Mutating an antibody Fv against an HxlR family transcriptional regulator

The starting design is an antibody Fv that sits against a largely helical surface of a bacterial HxlR family transcriptional regulator.

Target: MNHEKIYNCPIEASISLIGGKYKVFILFHLTNQTLRFNELQKFIPKATPKMLTQQLRELERDGLITRTVYPVVPPKTEYSLTESGESLLPVLNVLYNWGENYIANGFNGLSVTPS

Starting design: VH: EVQLVESGGGLVQPGGSLRLSCAASGFTFSSSLMNWVRQAPGKGLEWVGEIMPEFLSYTTHYAESVKGRFTISRDDSKNSLYLQMNSLKTEDTAVYYCARLPFIFDTGGDDGNGKYPWGQGTTVTVSS VL: DIVMTQTPLSLSVTPGQPASISCKSSQSVERKYGGKFLNWVLQKPGQSPQRLIYEISKRSSGVPDRFSGSGSGTDFTLKISRVEAEDVGVYYCMQSLKGVTFGQGTKLEIK

The predicted pose of the binder on its target:
């Protein structure tokens, strides 16, 4: 693993791995399945092809997904979760539940204005 | 108070169409995965399908028995869930419930602050 | 599809006696790195279903401690340590890992 980045703590490192507009959504859609790029695009239609490609490359570089290219014509590319990607899903579950309770306790949106 | 209220059930002939509605209150509907579940007279519960929240692109999934005939949609500005039923068959006769059920990101693992309500149900009868 | 199989389908119990319901899934409803997608739902006579147990063994708010869930992988059990009259109804196990699938239901009656 390339350790060029230095983090202040393990939480900062974890946040950097899932940071990105579509990374959590990609990880969700790869749960229990292997998808091609065009299938991911159909599930995340608001992502431009350029942005989706960039997010997939970052997830692959960080070891959370694997990209498999089959030598057929035209080339077949598939994505799936790695062991590390699979292990991250319970962490996302905790974040989801925490966020929902935070919103439900009367906080409309995740506002930064009350400070 | 957490509540789901279904409406739109009724009597319809085979081949007909019907649209069910579900009004939600008391929880954050716009971030919730929502489900339709049905129960034929004297039978068990059968999942009909689900719709993801906006942050998961409103993706829908359906039981094989209804795929192609039923469409789930939502309007988050109205806290409302819908089930459009087309090409109805007699075997679609059931009480239809809307429900918030656990899923991959939300196992129900909240310490009791989360809510997973079921509505009271609305009856659909498909007969000649 | 993940098939959920309950046994027994009907259970008649003397008040104060224990009850036990088995649920088997056709494939694991737990993820390797955590995540437990097995739930129990109770439908009392004339009522809508309501959640009883989530994450295999966690009781929903307001559920008495005489209800306990257990199991792992593909084999799960709901136990009621002392059945009361208010416990009558149909109990469903439910997986939520891949869509949702219910067991056939177990009707609990008082002798």
């Amino acid at each position: 693993m390339n350790h060029e980045k230095i983090y202040n703590c393990p939480i900062e490192a974890s946040i950097s791995l899932i940071g990105g507009k579509y990374k959590v959504f990609i990880l969700f859609h790869l749960t229990n399945q292997t998808l091609r790029f065009n299938e991911l695009q159909k599930f995340i239609p608001k992502a431009t092809p350029k942005m989706l490609t960039q997010q997939l490359r970052e997830l692959e570089r960080d070891g959370l997904i694997t990209r498999t290219v089959y030598p057929v014509v035209p080339p077949k590319t598939e994505y799936s979760l790695t062991e590390s990607g699979e292990s991250l899903l319970p962490v996302l579950n905790v974040l989801y539940n925490w966020g929902e309770n935070y919103i439900a306790n009367g906080f409309n949106g995740l506002s930064v204005t009350p400070s | 108070e957490v509540q789901l209220v279904e409406s739109g059930g009724g009597l319809v002939q085979p081949g007909g169409s019907l649209r069910l509605s579900c009004a939600a209150s008391g929880f954050t509907f716009s971030s919730s995965l929502m489900n339709w579940v049905r129960q034929a007279p004297g039978k068990g519960l059968e999942w009909v399908g689900e719709i993801m929240p906006e942050f998961l692109s409103y993706t829908t999934h359906y039981a094989e028995s209804v795929k192609g005939r039923f469409t789930i949609s939502r309007d988050d500005s109205k806290n409302s869930l819908y089930l459009q039923m087309n090409s109805l068959k007699t075997e679609d006769t059931a009480v239809y419930y809307c429900a918030r059920l656990p899923f991959i990101f939300d196992t129900g693992g909240d310490d009791g602050n989360g809510k997973y309500p079921w509505g009271q149900g609305t009856t659909v009868t498909v007969s000649s | 599809d993940i098939v959920m199989t309950q046994t027994p389908l009907s259970l008649s119990v003397t008040p104060g006696q224990p009850a036990s319901i088995s649920c088997k899934s056709s494939q694991s409803v737990e993820r390797k790195y955590g995540g437990k997608f097995l739930n129990w739902v109770l439908q009392k006579p004339g009522q809508s279903p309501q959640r009883l147990i989530y994450e295999i063994s966690k009781r929903s708010s307001g559920v008495p401690d005489r209800f306990s869930g257990s199991g792992s992988g593909t084999d799960f059990t709901l136990k009621i340590s002392r059945v009361e009259a208010e416990d009558v109804g149909v109990y469903y196990c439910m997986q939520s890992l891949k869509g949702v699938t219910f067991g056939q239901g177990t009707k609990l009656e008082i002798k």

Numbering runs sequentially along each chain, without an antibody scheme. Binder residues are marked VH or VL, and all others belong to the target. Every structure and outcome here is a computational prediction, unconfirmed by experiment.

In CDR-H3, VH F103, VH I104 and VH F105 gather around target F28, while CDR-H2 reaches target F25, F28, F43 and Y96. CDR-L1 meets an acidic patch formed by target E83 and E86. This design is the first baseline, and a variant replaces the baseline only by scoring above it.

The variant VH R100->K + VH G109->Y is predicted to be tolerated, with no clear change. Lysine preserves the salt bridge to target E100, which VH K115 now also reaches, and the tyrosine only grazes target N97, as glycine did. The baseline stays.

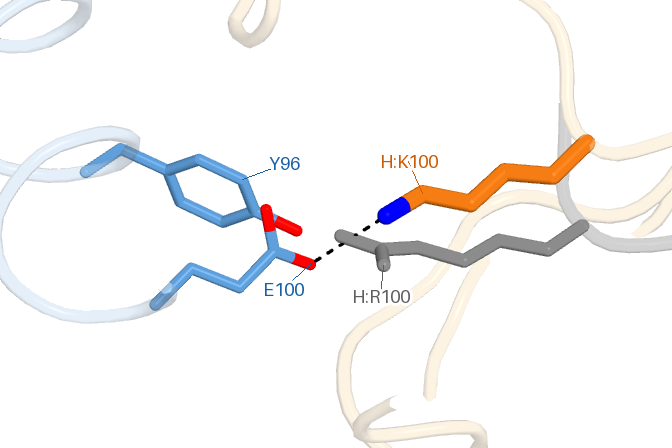
VH R100->K beside target Y96 and E100, with the old side chain gray, the new one orange and target residues blue. These views use one predicted model apiece and draw its polar contacts as dashes; some don't hold up in repeat predictions, and the text doesn't count them.

VH Y58->A + VH T59->I scores above the baseline and is carried forward. Neither residue at VH 58 holds a lasting target contact. Isoleucine rests against target F43 as threonine did, and its nonpolar side chain may suit the ring better. Elsewhere, VH S31 gains a hydrogen bond to target E100 and VH N113 meets target A104. Neither mutation can be credited alone.

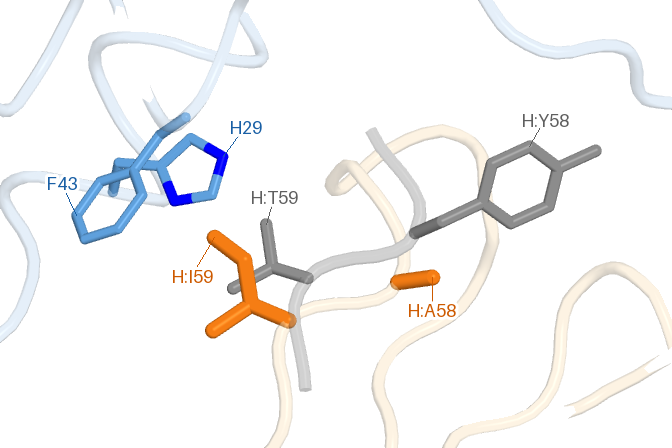
VH Y58->A + VH T59->I with target H29 and F43.

For VH S31->K + VH T107->Y, the predicted effect is negative. Lysine gives up serine's hydrogen bonds to target Y96 and E100 for one to N97, while VH Y107 bonds to target N93 through its backbone. The pose shifts, separating VH F55 from target F25 and breaking the VH R100 salt bridge. One or both larger side chains may fit poorly.

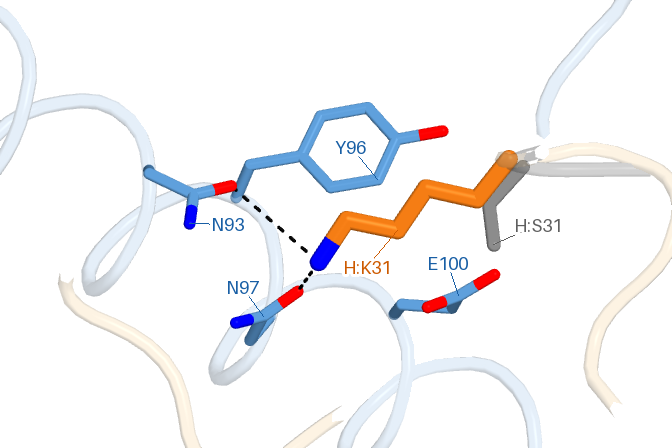
VH S31->K with target N93, Y96, N97 and E100, the old binder laid onto the new pose.

VH F55->V + VL L97->Q brings a predicted loss. Phenylalanine lay against target F25, Y96 and V112, whereas the smaller valine hardly reaches that surface. VL Q97 also loses the backbone hydrogen bond to target N32. Either loss could be responsible.

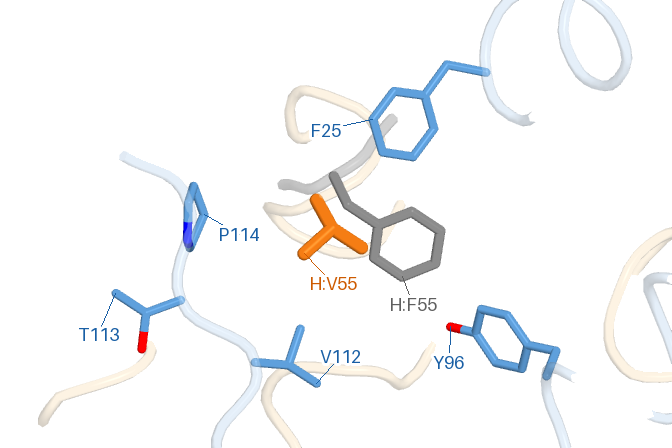
VH F55->V with target F25, Y96, V112, T113 and P114.

VH I104->T + VL Y33->F scores about level with the baseline and is not retained. Threonine keeps the contact with target T31 and also meets F28. Phenylalanine cannot hydrogen bond to target E83, but its ring still covers E86 and S87, suggesting that the hydroxyl is dispensable in this pairing.

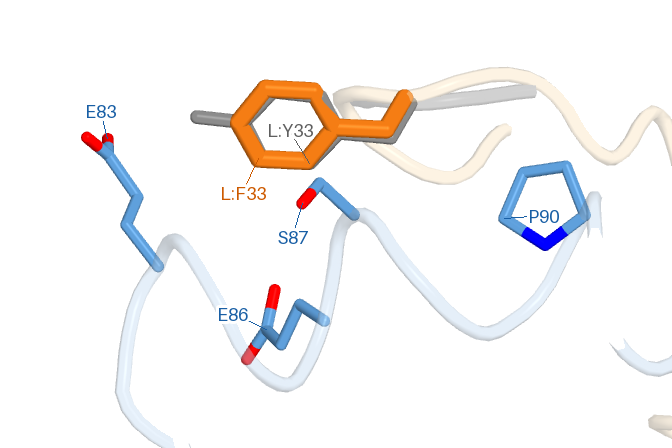
VL Y33->F with target E83, E86, S87 and P90.

VH I59->L + VH F105->S is predicted to be severely damaging. No reliable pose emerges, so the new contacts are unknown. In the baseline, VH F105 lies against target F28 and Y96. Replacing that ring with a small polar group is more drastic than exchanging isoleucine for leucine at target F43, though this pair cannot separate the effects.

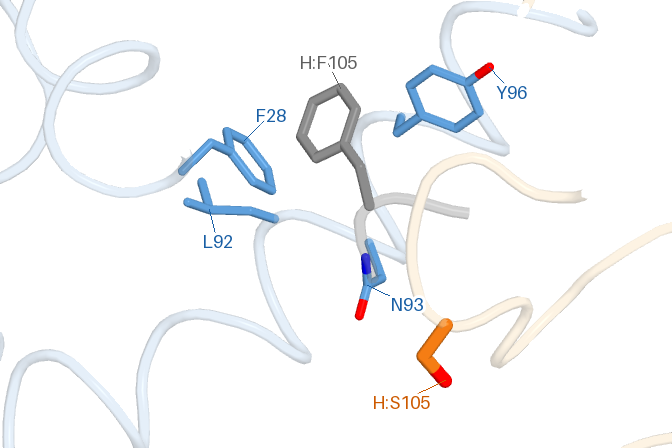
VH F105->S with target F28, L92, N93 and Y96, the variant laid onto the earlier pose.

VL Y33->R + VL L97->T scores below the baseline. Arginine forms a salt bridge with target E83 but loses the ring's contact with E86, and VL T97 lacks the backbone hydrogen bond to target N32. Matching the patch's charge apparently does not make up for these losses.

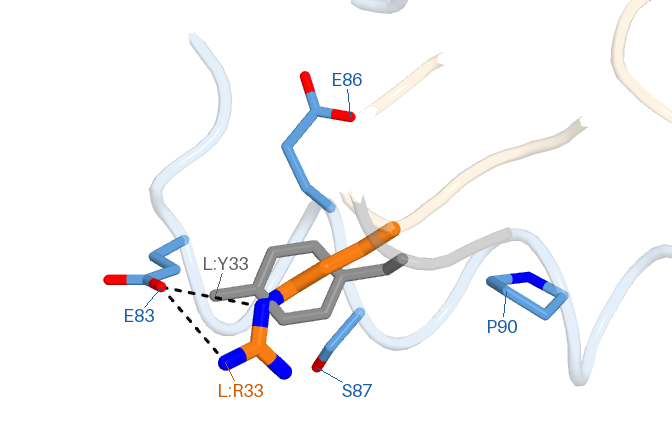
VL Y33->R with target E83, E86, S87 and P90.

With VH F105->T alone, the predicted loss is large. The binder again cannot be placed with confidence. This isolates VH 105 and suggests that a small polar side chain cannot replace an aromatic ring against target F28 and Y96.

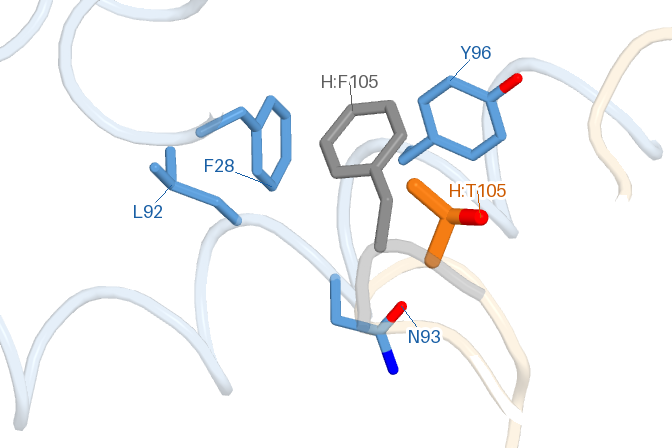
VH F105->T with target F28, L92, N93 and Y96.

VH S31->V + VH S57->G is predicted to be advantageous and becomes the baseline. Valine keeps the backbone hydrogen bond to target Y96 and touches E100 without bonding to it. Glycine gives up a hydrogen bond to the target F43 backbone, while neighboring VH L56 gains a backbone bond to target H29. Glycine's flexibility may let the loop settle, but either mutation could contribute.

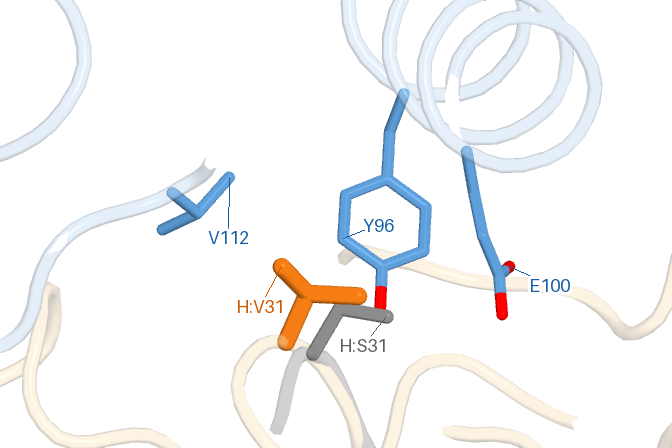
VH S31->V with target Y96, E100 and V112.

The predicted effect of VH V31->S + VH M52->R is negative. Serine recovers its hydrogen bond to target E100, but arginine abandons methionine's contact with target F28 and only brushes H29. VH F103 also leaves target F28, and VH L56 loses its backbone bond. A charged group may disturb this hydrophobic cluster.

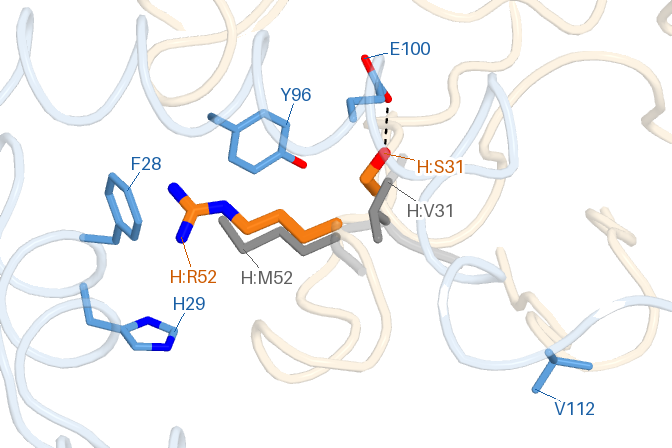
VH V31->S + VH M52->R with target F28, H29, Y96, E100 and V112.

VH L56->R + VL Y33->F scores far below the baseline. There is no dependable pose to inspect. Because VL Y33->F was tolerated in an earlier pairing, suspicion falls on the arginine, which puts a charge where leucine lay against target F28.

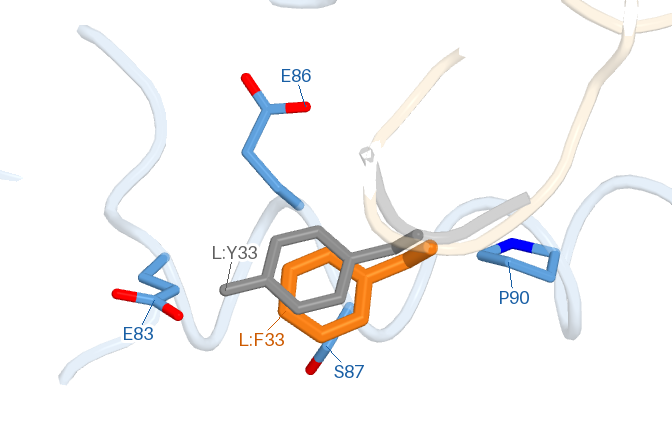
VL Y33->F beside target E83, E86, S87 and P90.

VH F105->Y is predicted to be damaging. Phenylalanine contacted target V24, F28, L92 and Y96. Tyrosine keeps only F28 among these and hydrogen bonds to the backbone of target F28 and H29, while VH M52 and VH F103 lose their hold on target F28. Satisfying the hydroxyl seems to cost more in packing than its bonds return.

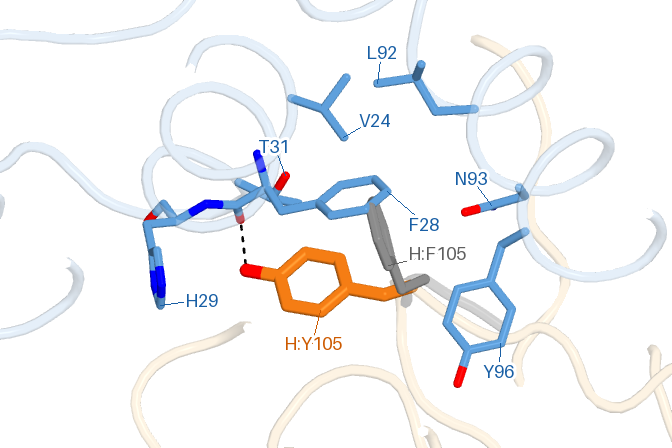
VH F105->Y with target V24, F28, H29, T31, L92, N93 and Y96.

VH V31->S + VH D110->S is predicted to be neutral, so the baseline stands. VH S31 again hydrogen bonds to target E100, and VH S110 bonds to target N97 and E100, whereas aspartate only skimmed N101. Extra hydrogen bonds thus need not bring a gain. The result also points to VH M52->R as the likelier cause of that earlier loss, unless VH S110 compensates here.

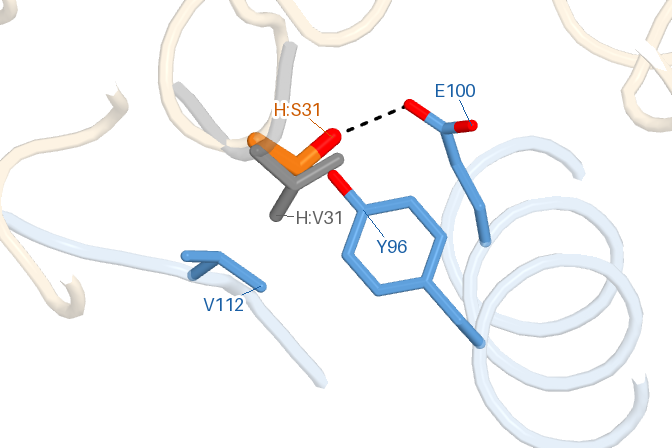
VH V31->S with target Y96, E100 and V112.

VH D106->V gives a predicted gain and joins the baseline. Both side chains lie against target Y96, but aspartate also held a negative charge near target E100. Valine probably relieves that repulsion while offering the ring a nonpolar surface. Nearby contacts rearrange, with VH F55 and VH I104 reaching target F28 as VH M52 leaves it.

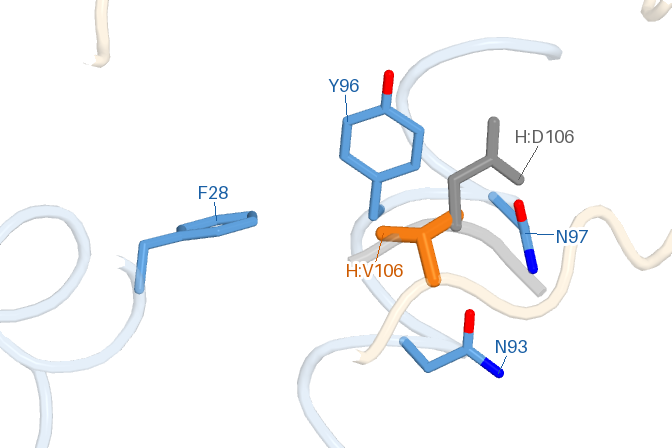
VH D106->V with target F28, N93, Y96 and N97.

VH T107->Y scores below this baseline. Threonine hydrogen bonded to target N93 through both backbone and side chain, whereas tyrosine merely leans on it. VH R100 also loses a hydrogen bond to target Y96. Both variants containing this tyrosine show predicted losses, suggesting that the position suits a compact residue.

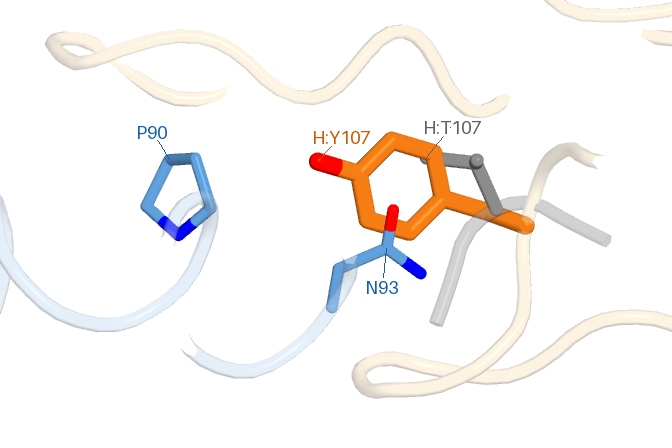
VH T107->Y with target P90 and N93.

The best design carries VH S31->V + VH S57->G + VH Y58->A + VH T59->I + VH D106->V. It scores far above the start, and its interface is predicted with confidence.

Final design: VH: EVQLVESGGGLVQPGGSLRLSCAASGFTFSVSLMNWVRQAPGKGLEWVGEIMPEFLGAITHYAESVKGRFTISRDDSKNSLYLQMNSLKTEDTAVYYCARLPFIFVTGGDDGNGKYPWGQGTTVTVSS VL: DIVMTQTPLSLSVTPGQPASISCKSSQSVERKYGGKFLNWVLQKPGQSPQRLIYEISKRSSGVPDRFSGSGSGTDFTLKISRVEAEDVGVYYCMQSLKGVTFGQGTKLEIK

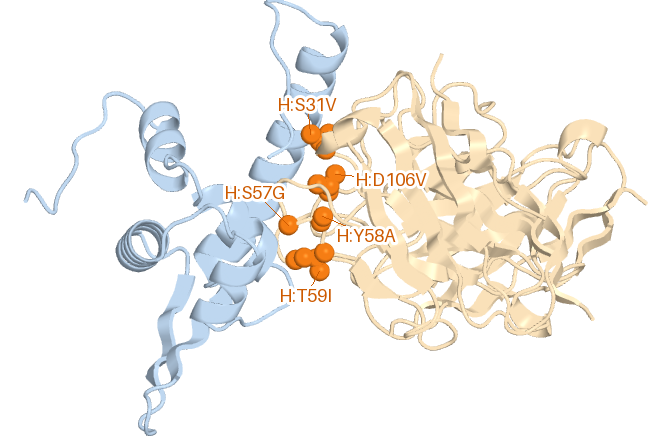
The final complex, with the target pale blue, the binder pale orange and side chains that differ from the start as orange spheres.

Against this target, the predictions favor a hydrophobic cluster around target F28, built from VH F55, VH L56, VH F103, VH I104 and VH F105. The clearest preference is phenylalanine at VH 105, where even tyrosine falls short. Single mutations also support valine over aspartate at VH 106, near target Y96 and E100, and a compact hydrogen bonding residue at VH 107, facing target N93.

Paired mutations more tentatively favor a large ring at VH 55, leucine at VH 56, small residues at VH 57 and VH 58, and isoleucine at VH 59. Around this core, the favored design keeps backbone bonds from VH V31 to target Y96 and from VL L97 to target N32, an aromatic ring at VL 33, and salt bridges from VH R100, VL R31 and VL K32 to target E100, E86 and E83, respectively. The predictions argue against shrinking the central aromatics, placing arginine beside target F28, or trading hydrophobic packing for extra polar contacts.